Scientist: How does a small protein grip an open stretch of beta sheet? This site on a bacterial cupin type-2 domain-containing protein mixes isoleucines and a phenylalanine with bare glycines and polar edges, so a binder must cover greasy surface without stranding polar groups.

The target is: MTGRWGEETGSSGVFTLYASGEPLNQGDPTEYERNTQFDNHYHDCDECWIIIEGRGQVISEGIPYEVSGGDCVATGRGHHHDFPWVQEPVLGIWFETTLEEEKRKGHLWNHTHGVARPLFDRV

The starting minibinder is: MSEKYKDRRTTVKLFNMTEEQVDMLITVLANELTSDDIDVDIKIVKKDDKYNVTLTITRRYKVEQ

Backbone model:
């Protein structure tokens, strides 16, 4: 539950992520286990996550990355990213860069979730 | 008796940031990361057309027992 279809997401925020008794991926299908409620997706802007506290696993384009406080995760436009697993509750910040041609401060809420088409179909 | 505190300090070093990236970082720190228990220190050094940033976040925890 992040916003309305067709609206901009905003360009930054604070996030928390916890192990969940009801893990969920409402994004594009994955073949790995999870204990979080995060959506595997990609969008039309670059994104940076800065991990302040906690420990877990980020997966981008099928490659896992172990992260903890002090780490930064940079995800390029068009690259799937997911935060499926948390060992210690995560506190972080995120921000995105503007799209030059679109003059936006963040991606649209039209994530690729399943059958949804990406905003940059030309890839 | 239960007035003790511990600090947890996290240091993040970011290299070769663009001006846009620095602006977004400052915005999220100023607008979103606020708490009585969190102190944020940021040091920004410009080199050529890029920026190196050291971010230090100190979070205070109350120690029980």
């Amino acid at each position: 539950m992040t916003g309305r279809w067709g609206e901009e997401t905003g360009s930054s925020g604070v996030f928390t992520l916890y192990a969940s008794g009801e893990p969920l991926n409402q994004g594009d299908p994955t073949e790995y286990e999870r204990n979080t409620q995060f959506d595997n997706h990609y969008h039309d802007c670059d994104e940076c996550w800065i991990i302040i506290e906690g420990r877990g696993q980020v997966i981008s384009e099928g490659i896992p990355y172990e992260v903890s406080g002090g780490d930064c995760v940079a995800t390029g436009r068009g690259h799937h990213h997911d935060f499926p697993w948390v060992q210690e509750p995560v506190l972080g910040i995120w921000f995105e860069t503007t799209l030059e041609e679109e003059k936006r401060k963040g991606h649209l809420w039209n994530h690729t979730h399943g059958v949804a088409r990406p905003l940059f179909d030309r890839v | 008796m239960s007035e003790k505190y511990k600090d947890r300090r996290t240091t993040v070093k970011l290299f070769n940031m663009t001006e846009e990236q620095v602006d977004m970082l400052i915005t999220v720190l100023a607008n979103e990361l606020t708490s009585d228990d969190i102190d944020v220190d940021i040091k920004i050094v410009k080199k050529d057309d890029k920026y190196n940033v050291t971010l230090t976040i100190t979070r205070r925890y109350k120690v029980e027992q």

Colleague: Its first helix lies across target Gly13, Ile93 and Phe95, while its first and third strands meet target Ile50, Ile52 and Glu53. All structures and binding outcomes here come from computation, and none from measurement.

Scientist: Take p.Leu14Met + p.Met24Lys + p.Arg59Val. Binder Leu14 touches target Cys72, Met24 rests on target Ser11 and Phe95, and Arg59 forms a salt bridge with target Glu53. What happens?

Colleague: The mutant ranks far worse, with no reliable placement on the target. Disturbing three separate contact areas may be too much, but no single edit can be blamed.

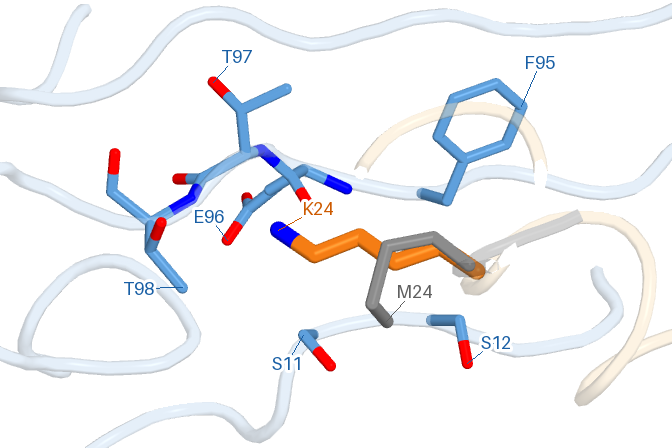
Binder p.Met24Lys near target Ser11 and Phe95, overlaid on the parent's pose, with the old side chain gray, the new one orange and target residues blue. The close-ups each come from a single predicted structure, whose polar contacts are dashed; the description keeps to bonds found in a majority of the models.

Scientist: What about p.Leu33Tyr + p.Ile57Leu + p.Arg59Ala? Binder Leu33 and Ile57 share target Ile52, Leu33 also reaches target Val14, and Arg59 pairs with target Glu53.

Colleague: Predicted affinity falls sharply, and the docking becomes uncertain. Tyrosine may crowd the hydrophobic patch, while alanine gives up the salt bridge and offers little packing in return.

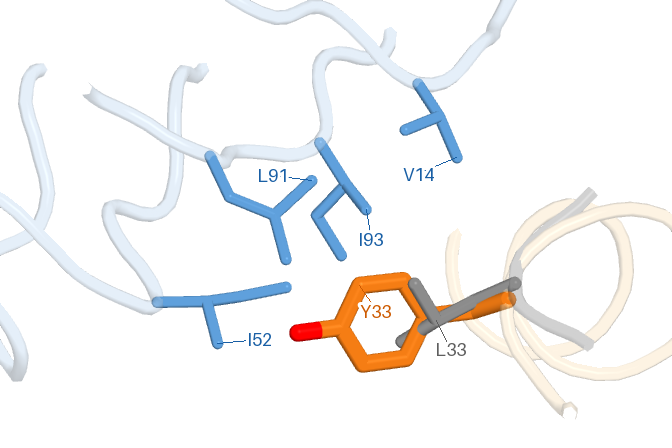
Binder p.Leu33Tyr near target Val14 and Ile52, overlaid on the parent's pose.

Scientist: And p.Glu20Lys + p.Glu32Lys + p.Tyr61His? Binder Glu20 touches target Thr97 and hydrogen-bonds to target Thr98, including its backbone. Glu32 lies on target Gly13, and Tyr61 has no steady partner.

Colleague: That ranks lower, without a trustworthy pose. Lysine cannot accept hydrogen bonds as glutamate does, which could matter at position 20, though two charges reverse together.

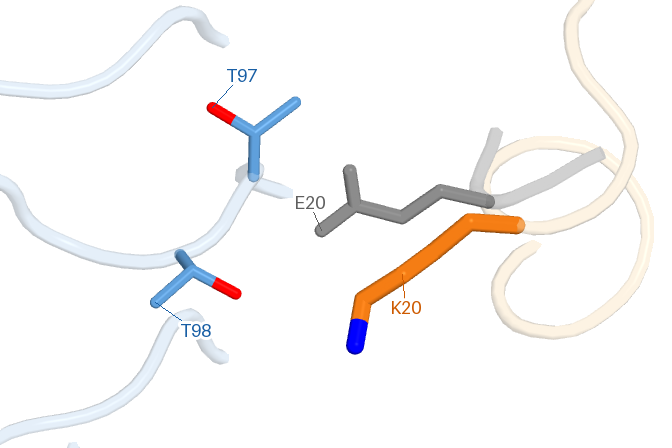
Binder p.Glu20Lys beside target Thr97 and Thr98.

Scientist: Consider p.Thr10His + p.Val12Gln + p.Glu32Ile. Binder Thr10 hydrogen-bonds to the backbone of target Ile52, Val12 sits against target Ile50 and Gly70, and Glu32 meets target Gly13.

Colleague: It is predicted to bind much worse, and its position is unresolved. Threonine and valine are compact residues that suit strands, so longer replacements plausibly spoil a close fit.

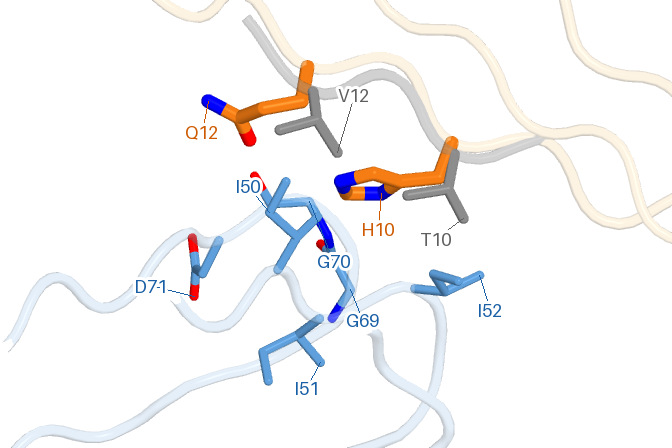
Binder p.Thr10His + p.Val12Gln near target Ile50, Ile52 and Gly70, overlaid on the parent's pose.

Scientist: How does p.Glu32Asp + p.Arg59Val fare? It shortens the binder's acid over target Gly13 and removes the arginine paired with target Glu53.

Colleague: It ranks better and becomes the parent. Asp32 stays on target Gly13 and adds a hydrogen bond to target Ser12, Val59 leans on target Glu53, and binder Leu33 picks up target Ile93. The shorter acid may seat the helix more snugly, and that salt bridge appears dispensable.

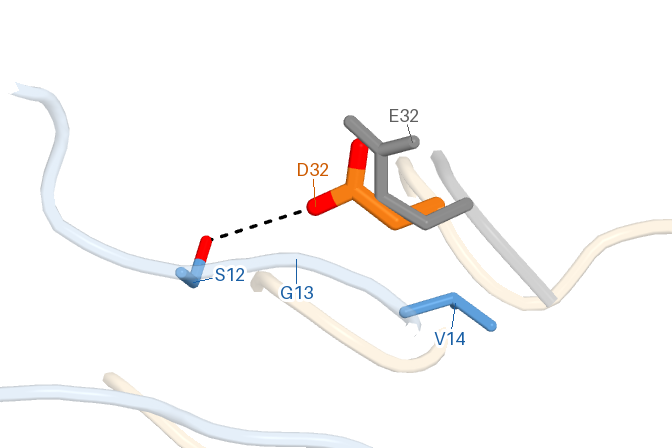
Binder p.Glu32Asp beside target Ser12, Gly13 and Val14.

Scientist: Now p.Leu14Met + p.Thr34Ala + p.Val40Pro. Of these binder residues, only Leu14 has a steady contact, with target Cys72.

Colleague: Predicted affinity rises, and all three edits carry forward. Met14 spans target Ile50 and Cys72, and binder Leu55 also meets target Ile50. Flexible methionine may fill this patch more fully, although Ala34 and Pro40 could help indirectly, without touching the target.

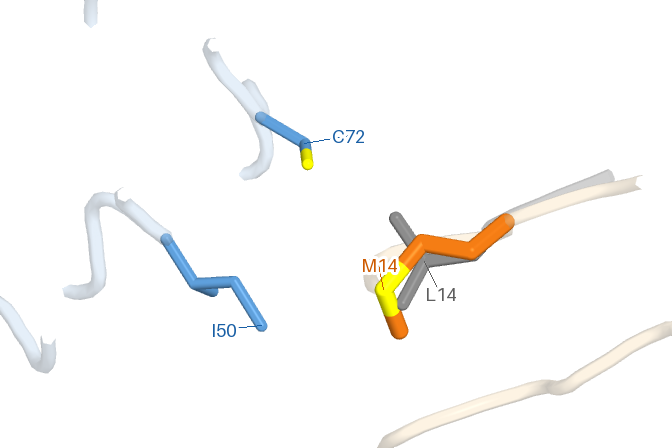
Binder p.Leu14Met beside target Ile50 and Cys72.

Scientist: What of p.Met14Phe + p.Glu20Arg + p.Val28Ala + p.Leu29Val? Binder Met14 covers target Ile50 and Cys72, and Glu20 holds target Thr98. Val28 lies on target Ser12, Gly13 and Ile93, the last of which Leu29 grazes.

Colleague: The mutant ranks far lower, with no dependable arrangement. Shrinking two helix residues could leave a hollow, but the rigid ring and reversed charge are suspects too.

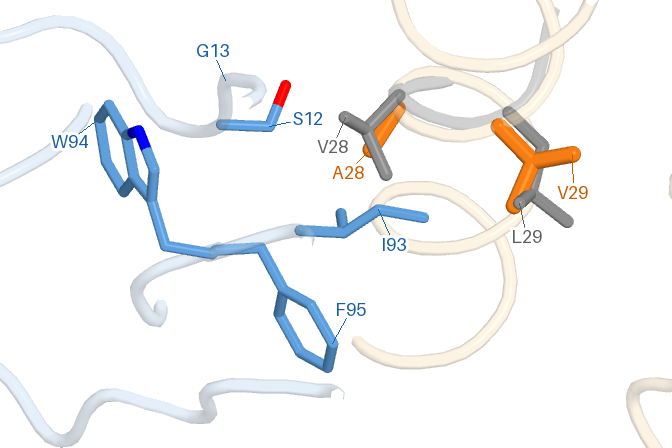
Binder p.Val28Ala + p.Leu29Val near target Ser12, Gly13 and Ile93.

Scientist: Suppose we take p.Glu20Lys + p.Gln21Asn + p.Met24Gln. Binder Glu20 bonds to target Thr98, while Gln21 and Met24 both touch target Phe95.

Colleague: This is predicted to destabilize the complex greatly, and no convincing pose emerges. Shorter or more polar side chains may cover the ring poorly, just as the glutamate's hydrogen bonding is lost.

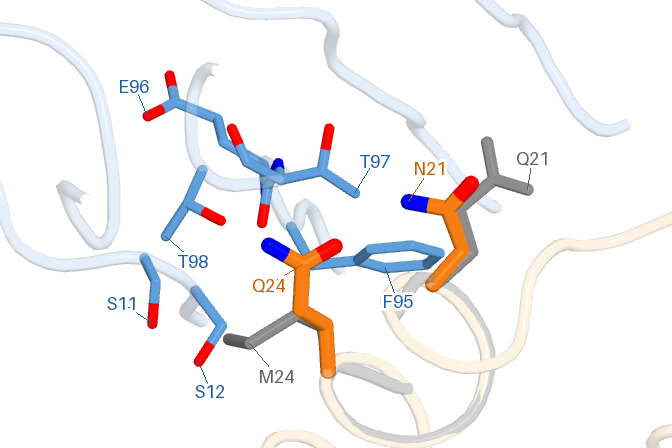
Binder p.Met24Gln + p.Gln21Asn near target Phe95, overlaid on the parent's pose.

Scientist: And p.Met24Lys + p.Lys43Glu? Binder Met24 contacts target Ser11 and Phe95, whereas Lys43 has no lasting target contact.

Colleague: It ranks much worse and cannot be placed with confidence. Losing methionine may weaken packing on the ring in this setting, or the charge reversal may act indirectly.

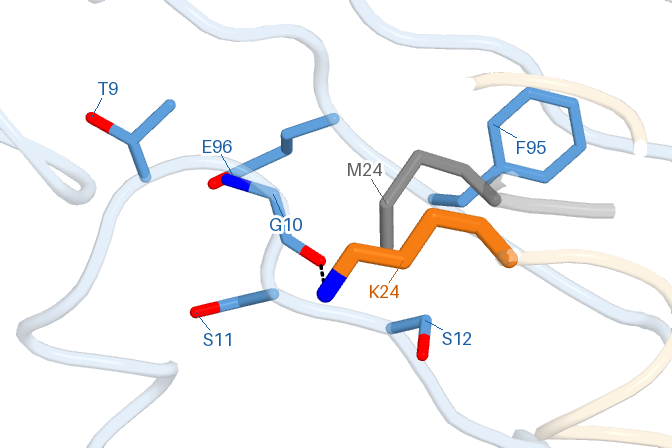
Binder p.Met24Lys near target Ser11 and Phe95.

Scientist: What follows from p.Met14Tyr + p.Glu20Val + p.Leu25Phe? Binder Met14 meets target Ile50 and Cys72, Glu20 meets target Thr97 and Thr98, and Leu25 meets target Phe95.

Colleague: Predicted affinity drops steeply, leaving the binding geometry unclear. Two new rings may overfill the interface, and valine's side chain cannot hydrogen-bond.

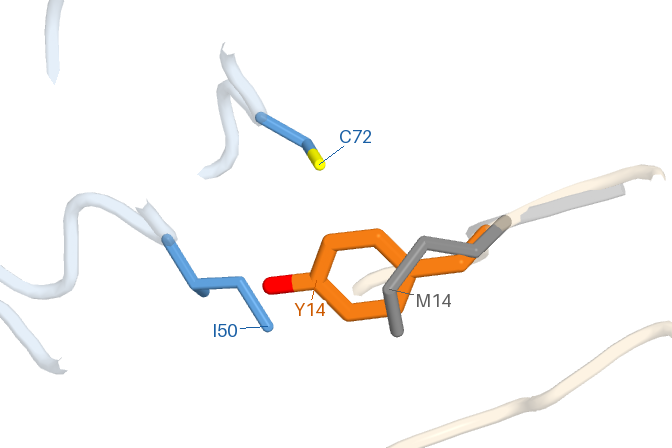
Binder p.Met14Tyr near target Ile50 and Cys72, overlaid on the parent's pose.

Scientist: Then p.Gln21Met + p.Met24Lys + p.Ile57Val + p.Tyr61His? Binder Gln21 and Met24 flank target Phe95, Ile57 rests on target Ile52, and Tyr61 has no regular contact.

Colleague: This one ranks higher and is the new parent. Met21 and Lys24 both lie against target Phe95, Val57 keeps target Ile52, and His61 hydrogen-bonds to target Glu53, though binder Leu33 loses target Ile52. Perhaps Met21 supplies the greasy cover that earlier Lys24 mutants lacked. Lys24 and His61 both appeared in losing mutants, so context seems to matter.

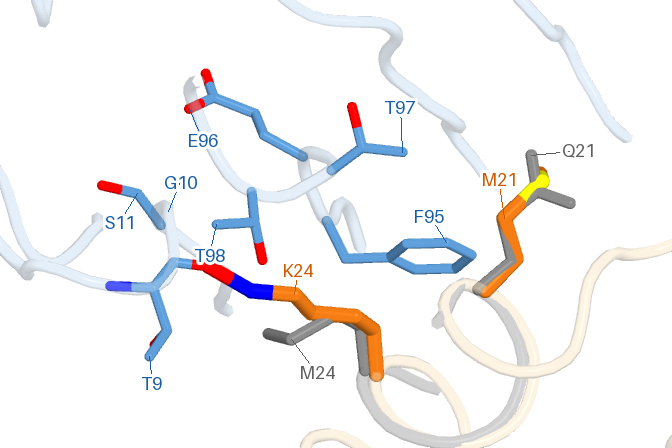
Binder p.Met24Lys + p.Gln21Met around target Phe95.

Scientist: How about p.Glu20Tyr + p.Asp32Glu + p.His61Asn? Binder Glu20 bonds to target Thr98 and His61 to target Glu53, while Asp32 now forms a salt bridge with target Arg4.

Colleague: The mutant is predicted to bind far worse. Tyr20 keeps the same kinds of contact, but Glu32 trades its salt bridge for packing on target Val14, and Asn61 loses its partner. Binder Arg8 gains a salt bridge with target Glu53, apparently too little to compensate for the lost polar links.

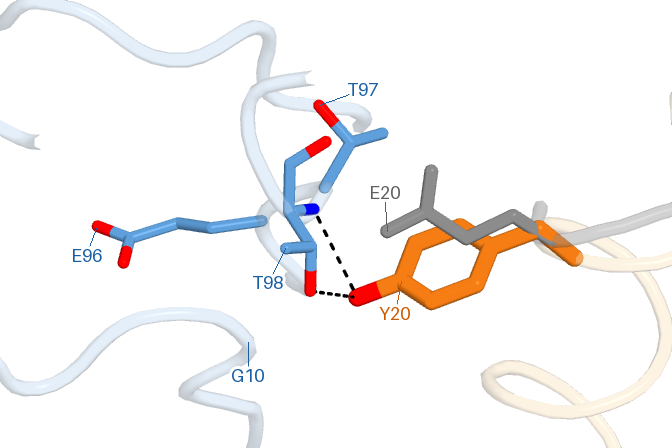
Binder p.Glu20Tyr beside target Thr97 and Thr98.

Scientist: And p.Lys24Tyr + p.Leu25Lys, where both binder residues press on target Phe95?

Colleague: That ranks far lower, with no credible docking. Lysine at 25 probably pushes a charge into hydrophobic packing, though tyrosine's bulk may contribute.

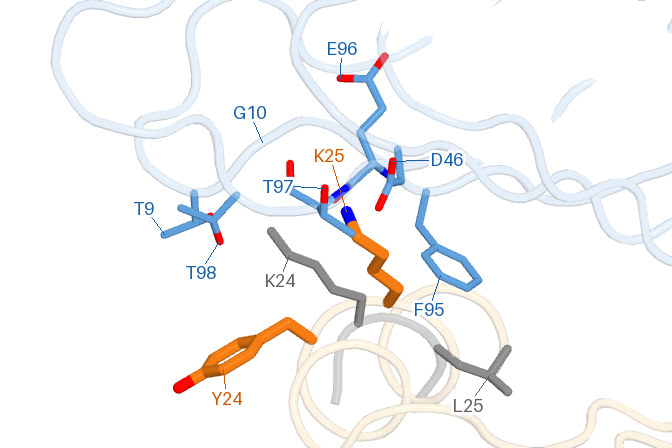
Binder p.Leu25Lys + p.Lys24Tyr near target Phe95, overlaid on the parent's pose.

Scientist: Consider p.Glu20Tyr + p.Met21Trp + p.Ile38Tyr + p.Val57Trp. In order, those binder residues bond to target Thr98, touch target Phe95, brush target Leu91 and rest on target Ile52.

Colleague: Predicted affinity plunges, and the pose is uncertain. Four large aromatics likely demand more room than the interface or the binder's fold offers.

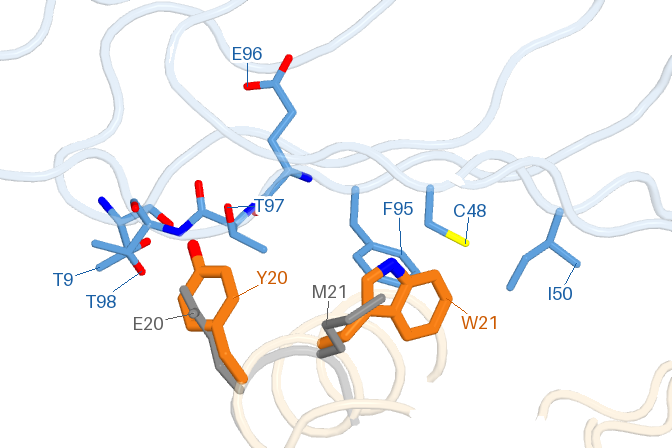
Binder p.Glu20Tyr + p.Met21Trp near target Phe95 and Thr98, overlaid on the parent's pose.

Scientist: What about p.Arg9Lys + p.Lys13Arg + p.Asp32Glu + p.Ile44Val? Only binder Asp32 has a steady partner, target Arg4.

Colleague: The ranking is essentially unchanged, so the parent stays. Glu32 merely skims target Ser12, Gly13 and Val14, and the others remain out of contact. That suggests the Arg4 bridge is optional, and that the earlier drop with Glu32 owed more to the edits at 20 or 61.

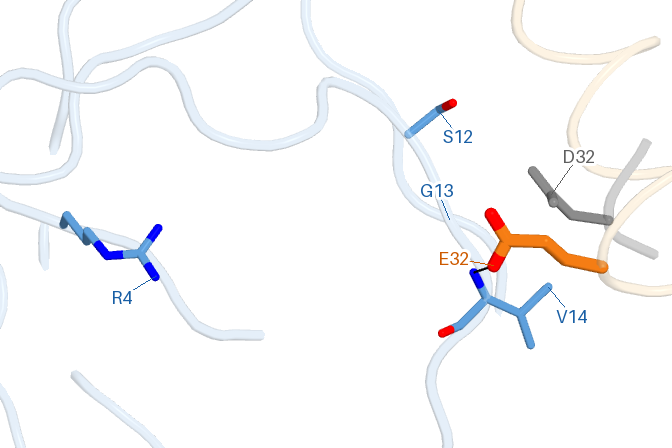
Binder p.Asp32Glu near target Arg4, Ser12, Gly13 and Val14.

Scientist: Take p.Met17Phe + p.Thr27Asp + p.Lys62Pro. Binder Met17 only grazes target Phe95, and the other two lack steady contacts.

Colleague: These edits are predicted to stabilize the complex, and they pass into the parent. Phe17 settles against target Phe95, Asp27 brushes target Ser12, and Pro62 stays clear. Ring-to-ring packing is the likeliest explanation, although it is not isolated.

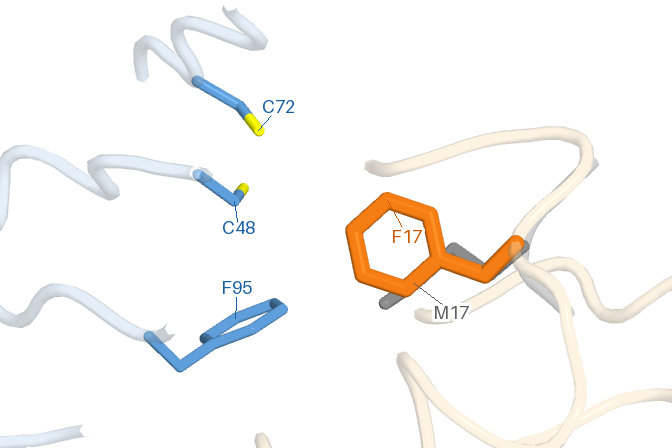
Binder p.Met17Phe near target Cys48, Cys72 and Phe95.

Scientist: And p.Thr10Ala + p.Glu20Leu + p.Val59Pro? Binder Thr10 and Glu20 hydrogen-bond to the target backbone at Ile52 and Thr98 respectively, and Val59 touches target Glu53.

Colleague: It ranks far worse. Ala10 and Leu20 keep some packing but lose both hydrogen bonds. Pro59 and binder His61 let go of target Glu53, and binder Val28 leaves target Gly13. Packing alone seems a poor substitute for those bonds, and proline may distort the strand.

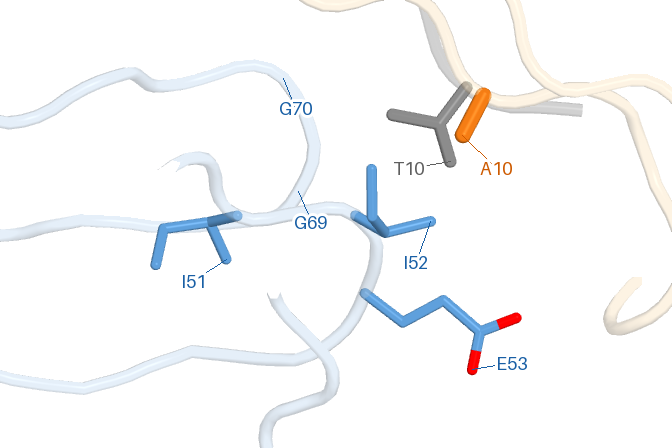
Binder p.Thr10Ala near target Ile52 and Gly69.

Scientist: What happens with p.Phe17Leu + p.Leu25Ala + p.Val59Phe? Binder Phe17 and Leu25 contact target Phe95, Leu25 also reaches target Ile50, and Val59 sits on target Glu53.

Colleague: Predicted affinity falls a long way. Leu17 loses contact, and Ala25 retains only target Phe95. Phe59 spreads over target Ile52, Glu53 and Leu91, while binder Arg8 takes over from His61 at target Glu53. The extra contact there apparently cannot offset thinner packing around target Phe95 and the lost histidine bond.

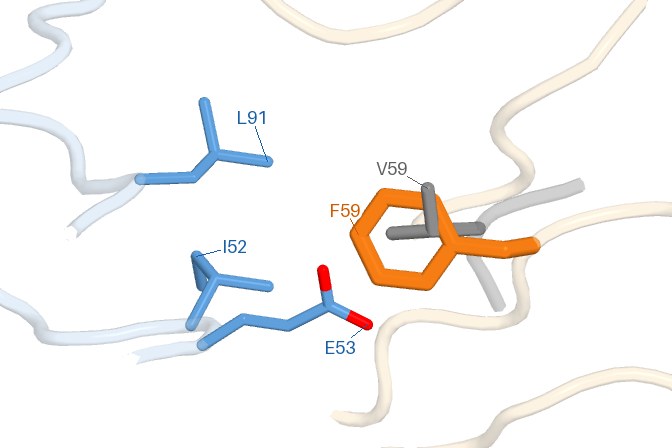
Binder p.Val59Phe beside target Ile52, Glu53 and Leu91.

Scientist: And p.Arg8Leu + p.Val28Leu + p.Leu55Phe? Binder Arg8 skims target Glu53, Val28 covers target Ser12, Gly13 and Ile93, and Leu55 lightly touches target Ile50 and Ile52.

Colleague: The mutant ranks much lower. All three new residues pack against those same partners, yet binder Glu20 loses target Thr97 and binder Leu25 loses target Phe95. The added bulk may lever the helix away.

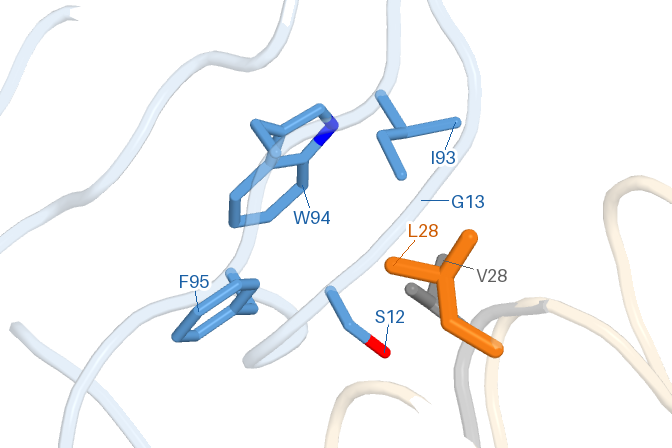
Binder p.Val28Leu beside target Ser12, Gly13 and Ile93.

Scientist: Which design comes out best overall?

Colleague: The parent completed by p.Met17Phe + p.Thr27Asp + p.Lys62Pro. It ranks far better than the start and has a confidently predicted interface.

Its sequence is: MSEKYKDRRTTVKMFNFTEEMVDKLIDVLANDLASDDIDPDIKIVKKDDKYNVTLTVTVRHPVEQ

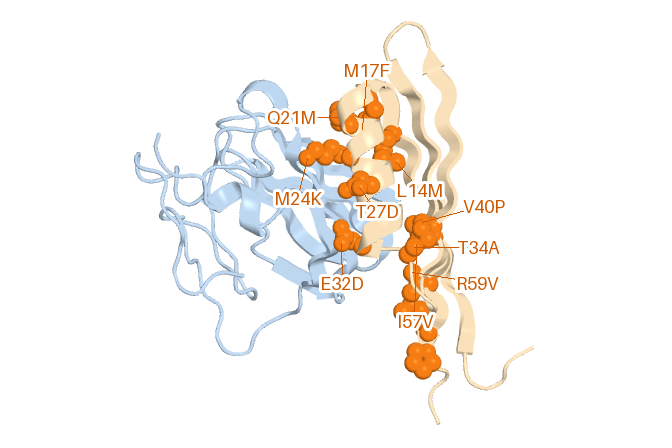
The final complex, with the target pale blue, the binder pale orange and side chains that differ from the start as orange spheres.

Scientist: So what does this target want from a binder?

Colleague: The predictions favor a fitted hydrophobic layer with polar anchors at its edges. Binder Phe17, Met21 and Leu25 surround target Phe95, joined by Lys24, which also hydrogen-bonds to the backbone of target Glu96. Binder Val12, Met14 and Val57 give modestly sized nonpolar cover to target Ile50, Cys72 and Ile52. Compact Val28 suits target Gly13, with Leu33 on target Val14 and Ile93 and an acid at binder position 32.

At the edges, they favor binder Thr10 and Glu20 bonding to the target backbone, and Val59 with His61 at target Glu53. They disfavor aromatics at binder position 14, charge or a change of size at 25, resizing 28, and replacing 10 or 20. Since edits always come in groups, each preference is an inference, but added bulk mostly accompanies worse predicted binding, with Phe17 showing where a ring can find room.